Minibinder substitutions against a Sphingobacterium L-dopachrome tautomerase-related protein

The target was an L-dopachrome tautomerase-related protein from Sphingobacterium, possibly a single domain of it.

Target sequence: MSYSGIDMRYKDGKPFLSHVNGIALSHDFNYFYFKPINKKHLYRIATKYLADDTLSQSALQGKVEDMGNVGVTHGLLADRNGNIYLTTSMDYSIKYLSPDGQIHLLTQDPRLLWPDSLGIDGNGYLYFSCAQLSRDPQWNNGIDRVKLPYQVYKIKLPK

Starting binder sequence: SDDDELTLIESDEELLDAIRDMADTAIREDYGYQAQQDLYVSPSSTLQRRVRALLAARPRVVFRVERDPETEDISSLTVFFAVERKQ

A model of the two together, with the target as the first chain:
């Protein structure tokens, strides 16, 4: 389960991003991706604008790109090829946004009970864990249906 | 996609190897920019001790644990990139 609300600030303490649910920096460092808590869209901004102290907040917000509707997601993670991985938990799936702006299904399986966290190793594997949030007492009339251990899966990254 | 490549990790050893490899990758690549990785781990005290030892050997790696309030075992682990290296 990810924490809600992420605040990021300029060096002088001015807020830039608040109330985002997830963030990822592209491996080439050119783009910063983020997903606001109350939105289903994924956004990005080129990092050169984040580094530009001369931009007003309004000008900076004008540099934000809308990458499209990705629905309810939790984790975001960039790979070395520019793909942005998404835990699309309501669909029992992991998807990714490719550099050309297309959304792809990486894997979908009814065993994937609320994919939440993502990690990439040095050998080209994506790891993710399933939080089983739909089995928590708050969603099951107070009954804890979580079946331990929490499951972690791995899958090869696309090339 | 290739569903045949989807693999459930069933052993503590494989999970620890994955955590180690992700932590070492974060150090090697200087992942000061990557947001966070969360892996939910089994609440066993043996696994918790081994995860703590692995991460204690890697002080540059930032991590956060959540604990079951009744057992205090790790219920999730977040491995951040190597962020806070003092110059």
């Amino acid at each position: 389960m990810s924490y809600s609300g992420i605040d990021m600030r300029y060096k002088d303490g001015k807020p830039f991003l608040s109330h985002v649910n997830g963030i990822a920096l592209s491996h080439d460092f050119n783009y910063f991706y983020f997903k606001p808590i109350n939105k289903k869209h994924l956004y990005r901004i080129a990092t050169k604008y984040l580094a530009d102290d001369t931009l007003s907040q309004s000008a900076l917000q004008g540099k934000v790109e809308d990458m499209g509707n990705v629905g309810v997601t939790h984790g975001l993670l960039a790979d070395r090829n520019g793909n942005i991985y998404l835990t699309t938990s309501m669909d029992y799936s992991i998807k990714y946004l490719s550099p050309d702006g297309q959304i792809h299904l990486l894997t979908q399986d009814p065993r994937l009970l609320w994919p939440d966290s993502l990690g990439i190793d040095g050998n080209g594997y994506l790891y993710f864990s399933c939080a089983q949030l739909s089995r928590d007492p708050q969603w099951n009339n107070g009954i804890d249906r979580v079946k331990l251990p929490y499951q972690v899966y791995k899958i090869k990254l696309p090339k | 996609s290739d569903d045949d490549e989807l693999t459930l990790i069933e052993s503590d050893e494989e999970l620890l190897d994955a955590i180690r490899d992700m932590a070492d990758t974060a150090i090697r690549e200087d992942y000061g920019y990557q947001a966070q990785q969360d892996l939910y781990v089994s609440p066993s005290s043996t696994l918790q001790r081994r995860v703590r030892a692995l991460l204690a050997a890697r002080p540059r790696v930032v991590f956060r644990v959540e604990r079951d309030p009744e057992t205090e075992d790790i219920s999730s682990l977040t491995v951040f990139f190597a962020v806070e290296r003092k110059q």

All structures here were modeled, so every effect on binding is a prediction and not a measurement.

Step 1 introduced Ile74Pro into a binder loop, and predicted binding stayed about the same. Neither isoleucine nor proline made steady contact with the target, and the starting design remained the baseline.

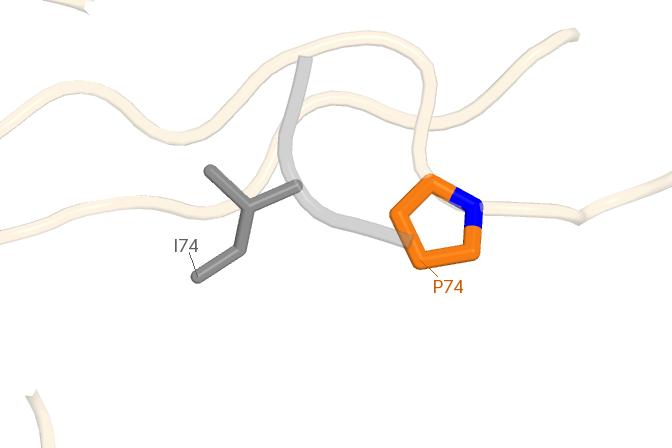
Ile74Pro, with the old binder laid onto the new pose, the old side chain gray and the new one orange; target residues, blue in these close-ups, are too distant to appear. In every panel, a dashed line is a polar contact in that particular model; only those that persist from model to model count as bonds in the text.

Step 2, Val41Asp in the binder's first strand, made predicted binding far weaker. Val41 had no stable contact with the target, yet the variant could not be placed with confidence. Aspartate is charged and poorly suited to strands, so it may have disturbed the binder's own structure. Valine was kept.

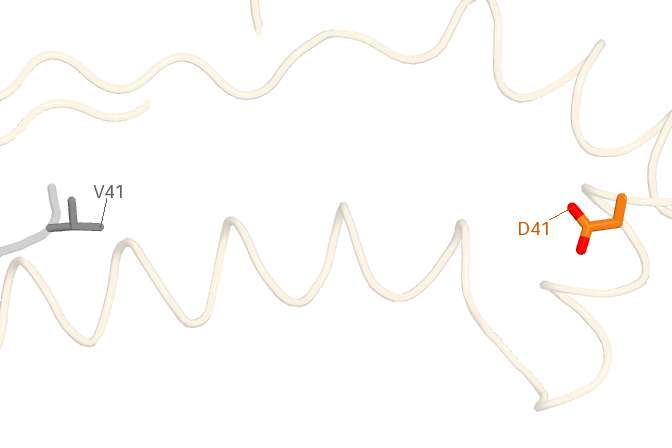
Val41Asp, with the variant laid onto the earlier design's pose and no target residue near enough to draw.

In step 3, Ser1Asn left predicted binding essentially unchanged. Neither polar residue at the binder's N-terminus engaged the target. Binder Thr25 lost its hydrogen bond to the backbone of target Gly122 at no evident cost, and the baseline stood.

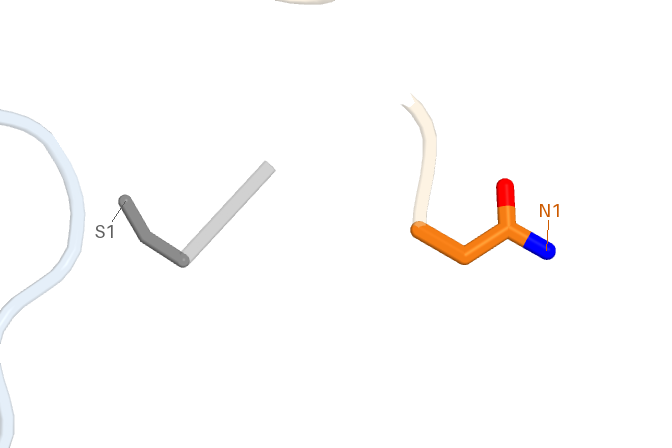
Ser1Asn, with the old binder laid onto the new pose and no target residue in range.

Step 4 tried Met22Ser in the binder's first helix, and predicted binding was much weaker. Methionine had lain against target Gly119, Ile120, Asp121 and Tyr127, whereas serine offered only a hydrogen bond to the Ile120 backbone. Binder Gln37 and Tyr40 also lost touch with target Gly119 and Asp116, respectively. A small polar group probably could not replace a long nonpolar chain covering this patch, and Met22 stayed.

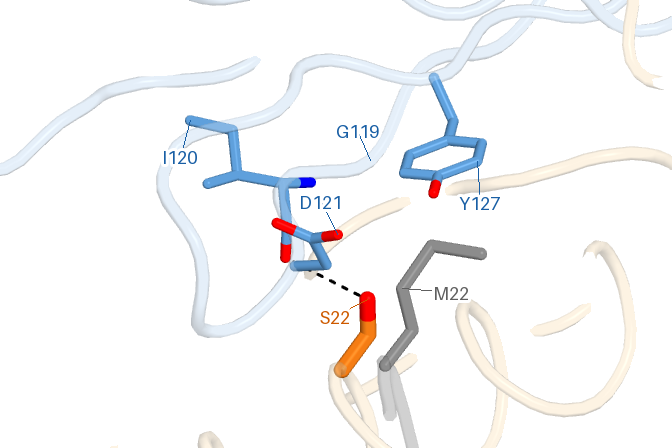
Met22Ser beside target Gly119, Ile120, Asp121 and Tyr127.

With Glu5Gln in step 5, predicted binding became far weaker. Glu5, in the binder's N-terminal loop, had rested against target Ile155, and the glutamine variant gave no reliable pose. The substitution removes a charge while keeping nearly the same shape, but the glutamate had shown no salt bridge, so its contacts did not explain the result. Glu5 was retained.

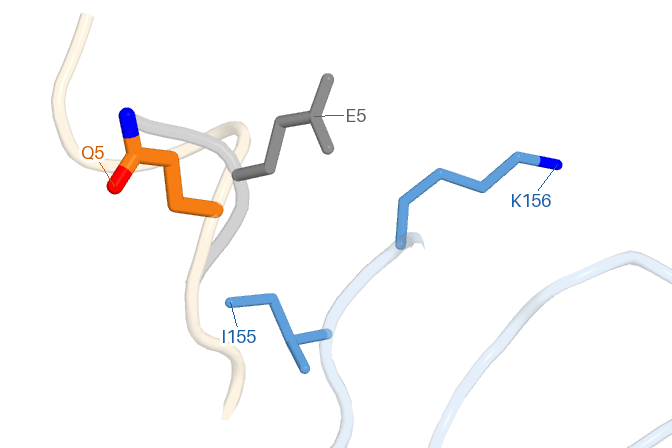
Glu5Gln near target Ile155 and Lys156.

Step 6 placed Ile9Tyr in the same loop and gave much weaker predicted binding. Ile9 had nestled among target Tyr127, Val152 and Lys154, with a backbone hydrogen bond to Val152. With tyrosine, the modeled placement was uncertain. The larger ring may not have fitted where the backbone had to lie close to the target strand, and isoleucine was kept.

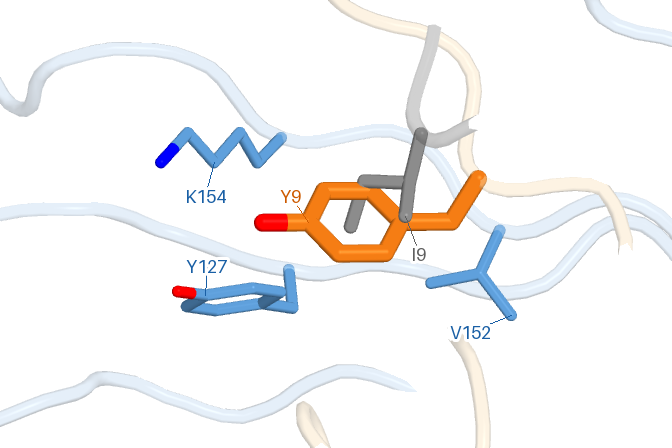
Ile9Tyr with target Tyr127, Val152 and Lys154.

Step 7 put Gln37Phe into the binder's first strand, and predicted binding was stronger. Glutamine had touched target Leu118 and Gly119 and hydrogen-bonded to the Ile120 backbone. Phenylalanine gave up that bond, kept Leu118 and reached Tyr127, Phe128 and Val152. The pose shifted, and binder Tyr40 left target Asp116. An aromatic ring likely suited these hydrophobic strand residues better than a polar amide. This variant became the baseline.

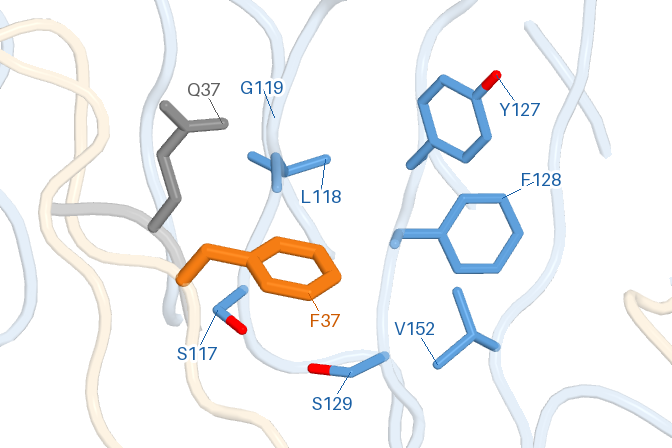
Gln37Phe among target Ser117, Leu118, Gly119, Tyr127, Phe128, Ser129 and Val152.

Asp3Leu, in step 8, made little difference to predicted binding. Asp3, near the binder's N-terminus, had only grazed target Lys156, and leucine found no lasting partner. The charge appeared dispensable, and the substitution was not adopted.

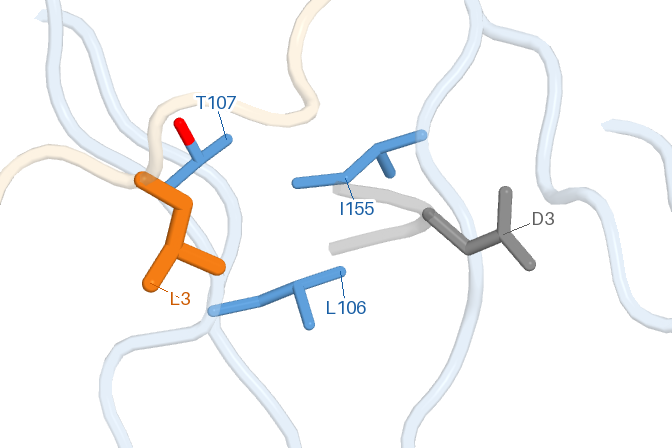
Asp3Leu near target Leu106, Thr107 and Ile155, with the old binder laid onto the new pose.

After Arg85Gln in step 9, predicted binding was about level with the baseline. Arginine, in the binder's C-terminal loop, had leaned on target Phe29, and the shorter glutamine lost that contact. It apparently contributed little, though Arg85 stayed in place.

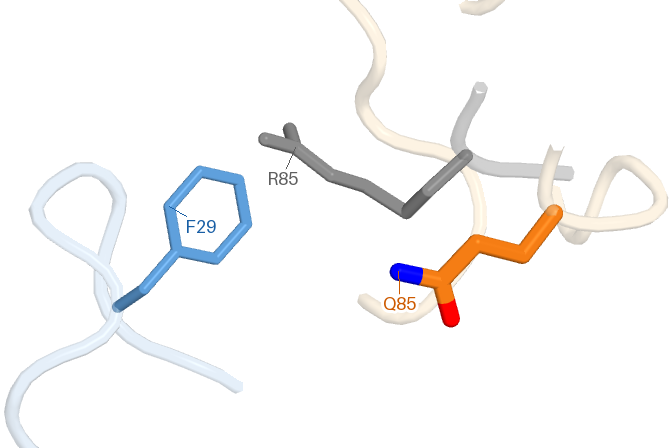
Arg85Gln beside target Phe29.

Step 10 tested Asp3Asn, which left predicted binding much as it was. Asparagine exchanged the faint contact with target Lys156 for one with Ile155. Acidic, hydrophobic and neutral polar residues had now performed alike here, suggesting a tolerant position. The baseline kept aspartate.

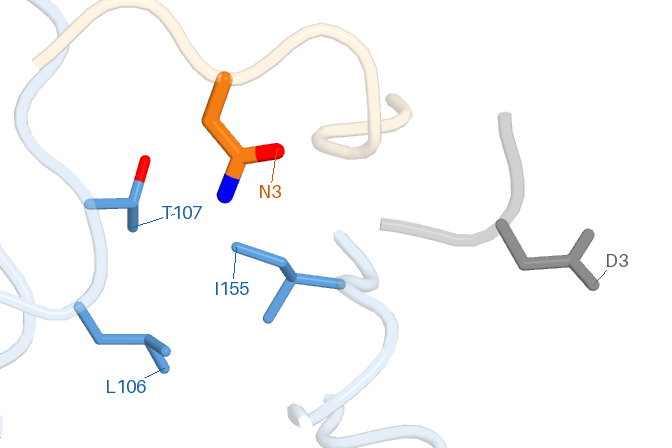
Asp3Asn near target Leu106, Thr107 and Ile155, with the old binder laid onto the new pose.

Step 11, Thr25Asp in the binder's first helix, brought no clear change in predicted binding. Both residues touched target Asp121 and Gly122, but aspartate replaced threonine's hydrogen bond to the Gly122 backbone with a salt bridge to target Arg80. Meanwhile, binder Glu14 lost its salt bridge to target Lys154. The gains and losses may have canceled, and Thr25 was retained.

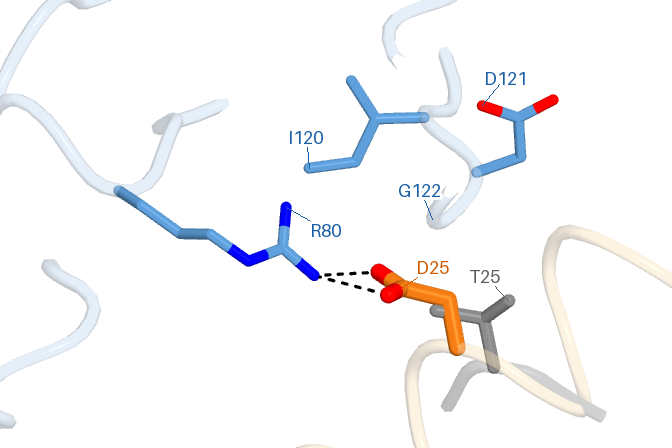
Thr25Asp with target Arg80, Ile120, Asp121 and Gly122.

In step 12, Ala18Lys on the same helix made predicted binding far weaker. Lysine touched target Tyr127 as alanine had, but formed no salt bridge with nearby target Asp121, and binder Thr25 lost contact with that aspartate. A long, charged side chain was probably hard to accommodate where a methyl group let the helix sit close. Alanine stayed.

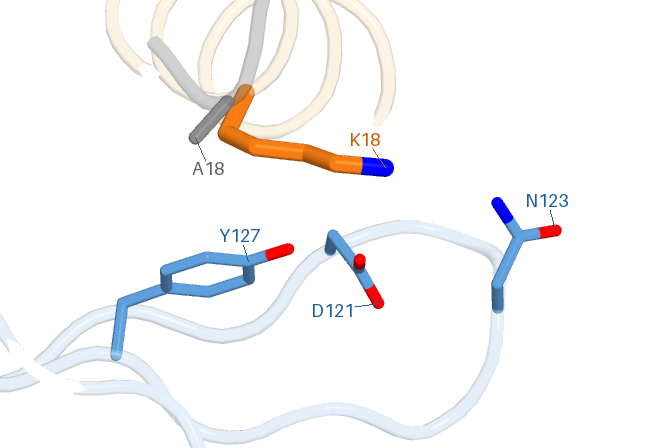
Ala18Lys with target Asp121, Asn123 and Tyr127.

Step 13 repeated Ile74Pro, now with Phe37 in the binder, and predicted binding was stronger. Position 74 still made no steady target contact, but the pose moved. Binder Asp12 gained a hydrogen bond to target Tyr150, and binder Leu15 switched from target Val152 to Tyr150. Binder Asp21 gained a hydrogen bond to the backbone of target Gly122, while binder Thr25 lost its own bond there and its contact with target Asp121. Since the substitution had been neutral in step 1, its benefit seemed indirect and dependent on Phe37. The variant became the baseline.

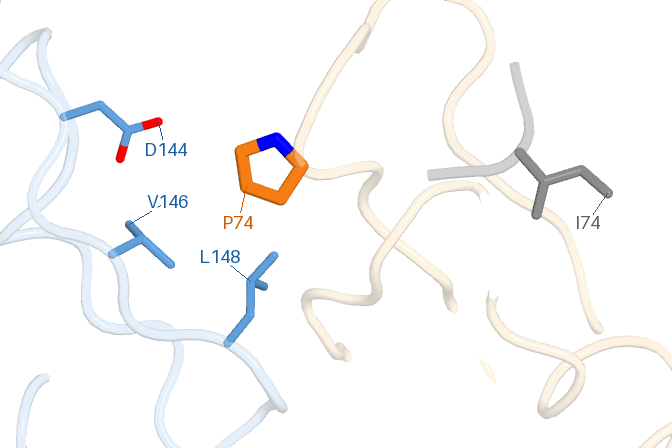
Ile74Pro near target Asp144, Val146 and Leu148, with the old binder laid onto the new pose.

Step 14 made Pro74Asn, and predicted binding held roughly steady. Unlike proline, asparagine reached the target, hydrogen-bonding to Asp144 and touching Leu148. These contacts brought no net gain, but the result suggested that proline's rigid ring was not the only workable choice. Pro74 was carried forward.

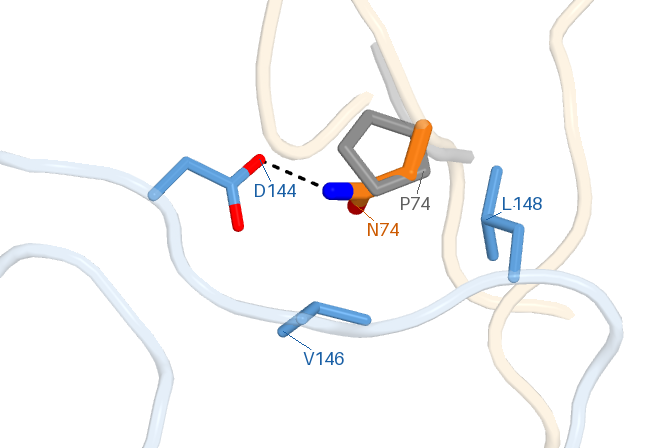
Pro74Asn beside target Asp144, Val146 and Leu148.

With Thr7Glu in step 15, predicted binding was weaker. Both residues, in the binder's N-terminal loop, lay against target Lys154 and shared a backbone hydrogen bond with it, and glutamate added no salt bridge. Elsewhere, binder Asp38 lost its backbone hydrogen bond to target Ser117, and binder Phe80 lost target Ile23. Threonine's branched side chain may have better supported an extended backbone, although the local contacts did not account for the difference. Thr7 was kept.

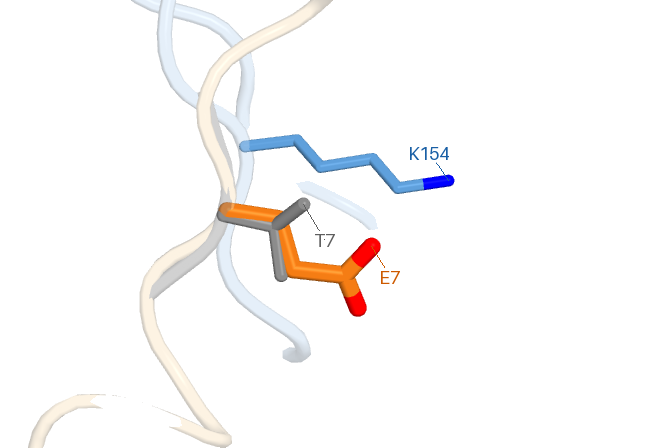
Thr7Glu beside target Lys154.

Step 16, Arg64Lys in the binder's second strand, had no appreciable effect on predicted binding. Arginine had just brushed target Ser4 and Gly5, while lysine kept the charge without any steady contact. This edge of the interface seemed to matter little, and the baseline was unchanged.

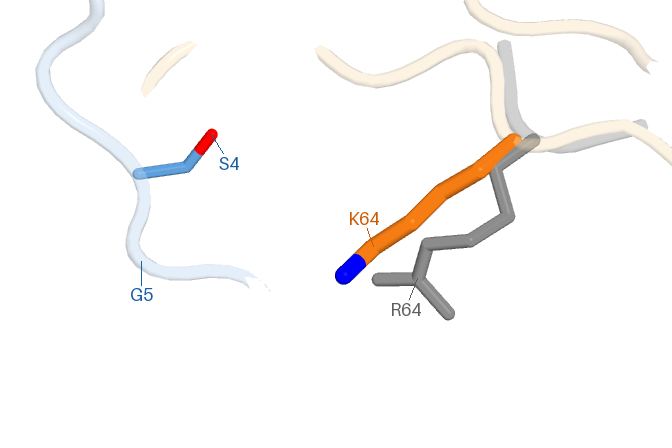
Arg64Lys near target Ser4 and Gly5.

Step 17 introduced Leu6Arg into the binder's N-terminal loop, leaving predicted binding much weaker. Leucine had sat against target Asp109, Leu112, Phe128 and Tyr153. Arginine kept Leu112, touched Ile155, hydrogen-bonded to Thr107 and formed a salt bridge with Asp109, but it left both aromatic rings and approached the like charge of target Arg111. Binder Ile9 gained contact with target Tyr153, and binder Asp38 a hydrogen bond to target Ser117. These additions apparently could not offset the lost hydrophobic packing and possible repulsion, and Leu6 stayed.

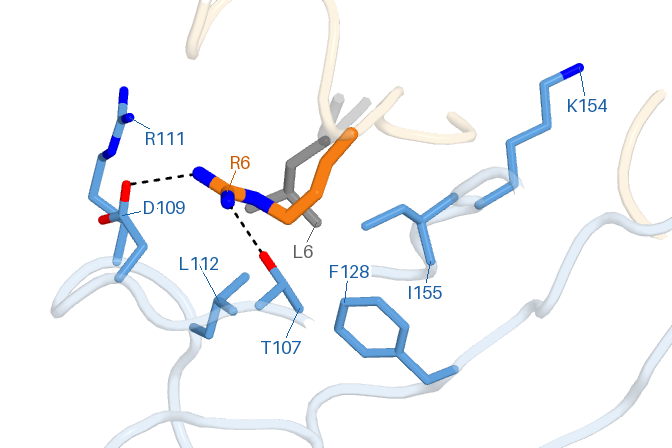
Leu6Arg among target Thr107, Asp109, Arg111, Leu112, Phe128, Lys154 and Ile155.

In step 18, Pro74Phe gave weaker predicted binding. The ring reached target Leu148 and Tyr150, but binder Asp12 and Leu15 both lost Tyr150, and binder Gly32 lost its backbone hydrogen bond with target His27. Binder Leu15 returned to target Val152 and binder Thr25 regained its earlier contacts, partly reversing step 13. With Phe37 present, the compact proline and asparagine had both outperformed the larger, hydrophobic isoleucine and phenylalanine, so bulk here may have hindered the preferred pose. Proline was retained.

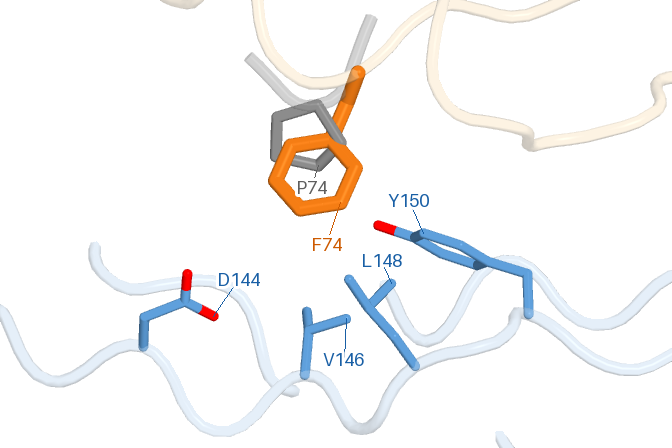
Pro74Phe with target Asp144, Val146, Leu148 and Tyr150.

The best design overall was Gln37Phe/Ile74Pro, from step 13. Its interface was modeled with confidence, and its predicted binding was far stronger than that of the starting design.

Final binder sequence: SDDDELTLIESDEELLDAIRDMADTAIREDYGYQAQFDLYVSPSSTLQRRVRALLAARPRVVFRVERDPETEDPSSLTVFFAVERKQ

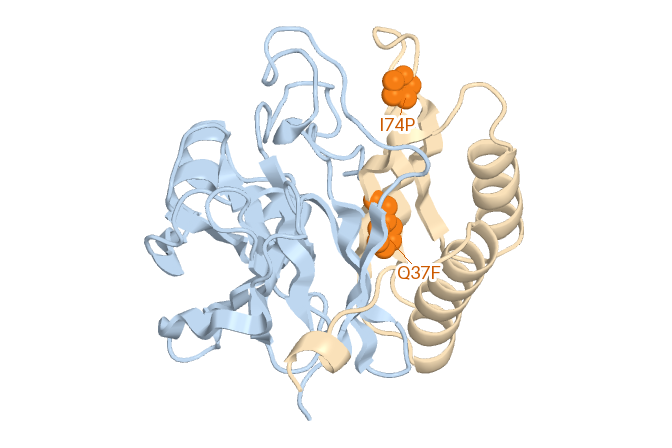
The whole final complex, with the target pale blue, the binder pale orange and the side chains that differ from the start as orange spheres.

Overall, the predictions favored well-fitted nonpolar side chains against the target's strands. These were an aromatic ring at binder position 37 against target Leu118 and Tyr127, methionine at 22 over target Gly119 to Asp121, and a small residue at 18 against target Tyr127. The binder's N-terminal loop did best with Glu5, Leu6 against target Phe128 and Tyr153, and Thr7 and Ile9 in backbone pairing with target Lys154 and Val152. Alongside Phe37, proline or asparagine was preferred at 74, and in the proline design binder Asp12 and Leu15 engaged target Tyr150. Binder positions 1, 3, 25, 64 and 85 tolerated the substitutions tried.

The predictions argued against introducing charge at binder positions 6, 7, 18 or 41, neutralizing Glu5, shrinking Met22 to serine, or placing a large aromatic ring at 9 or 74. New salt bridges and hydrogen bonds did not by themselves strengthen predicted binding, least of all where they came at the expense of hydrophobic packing.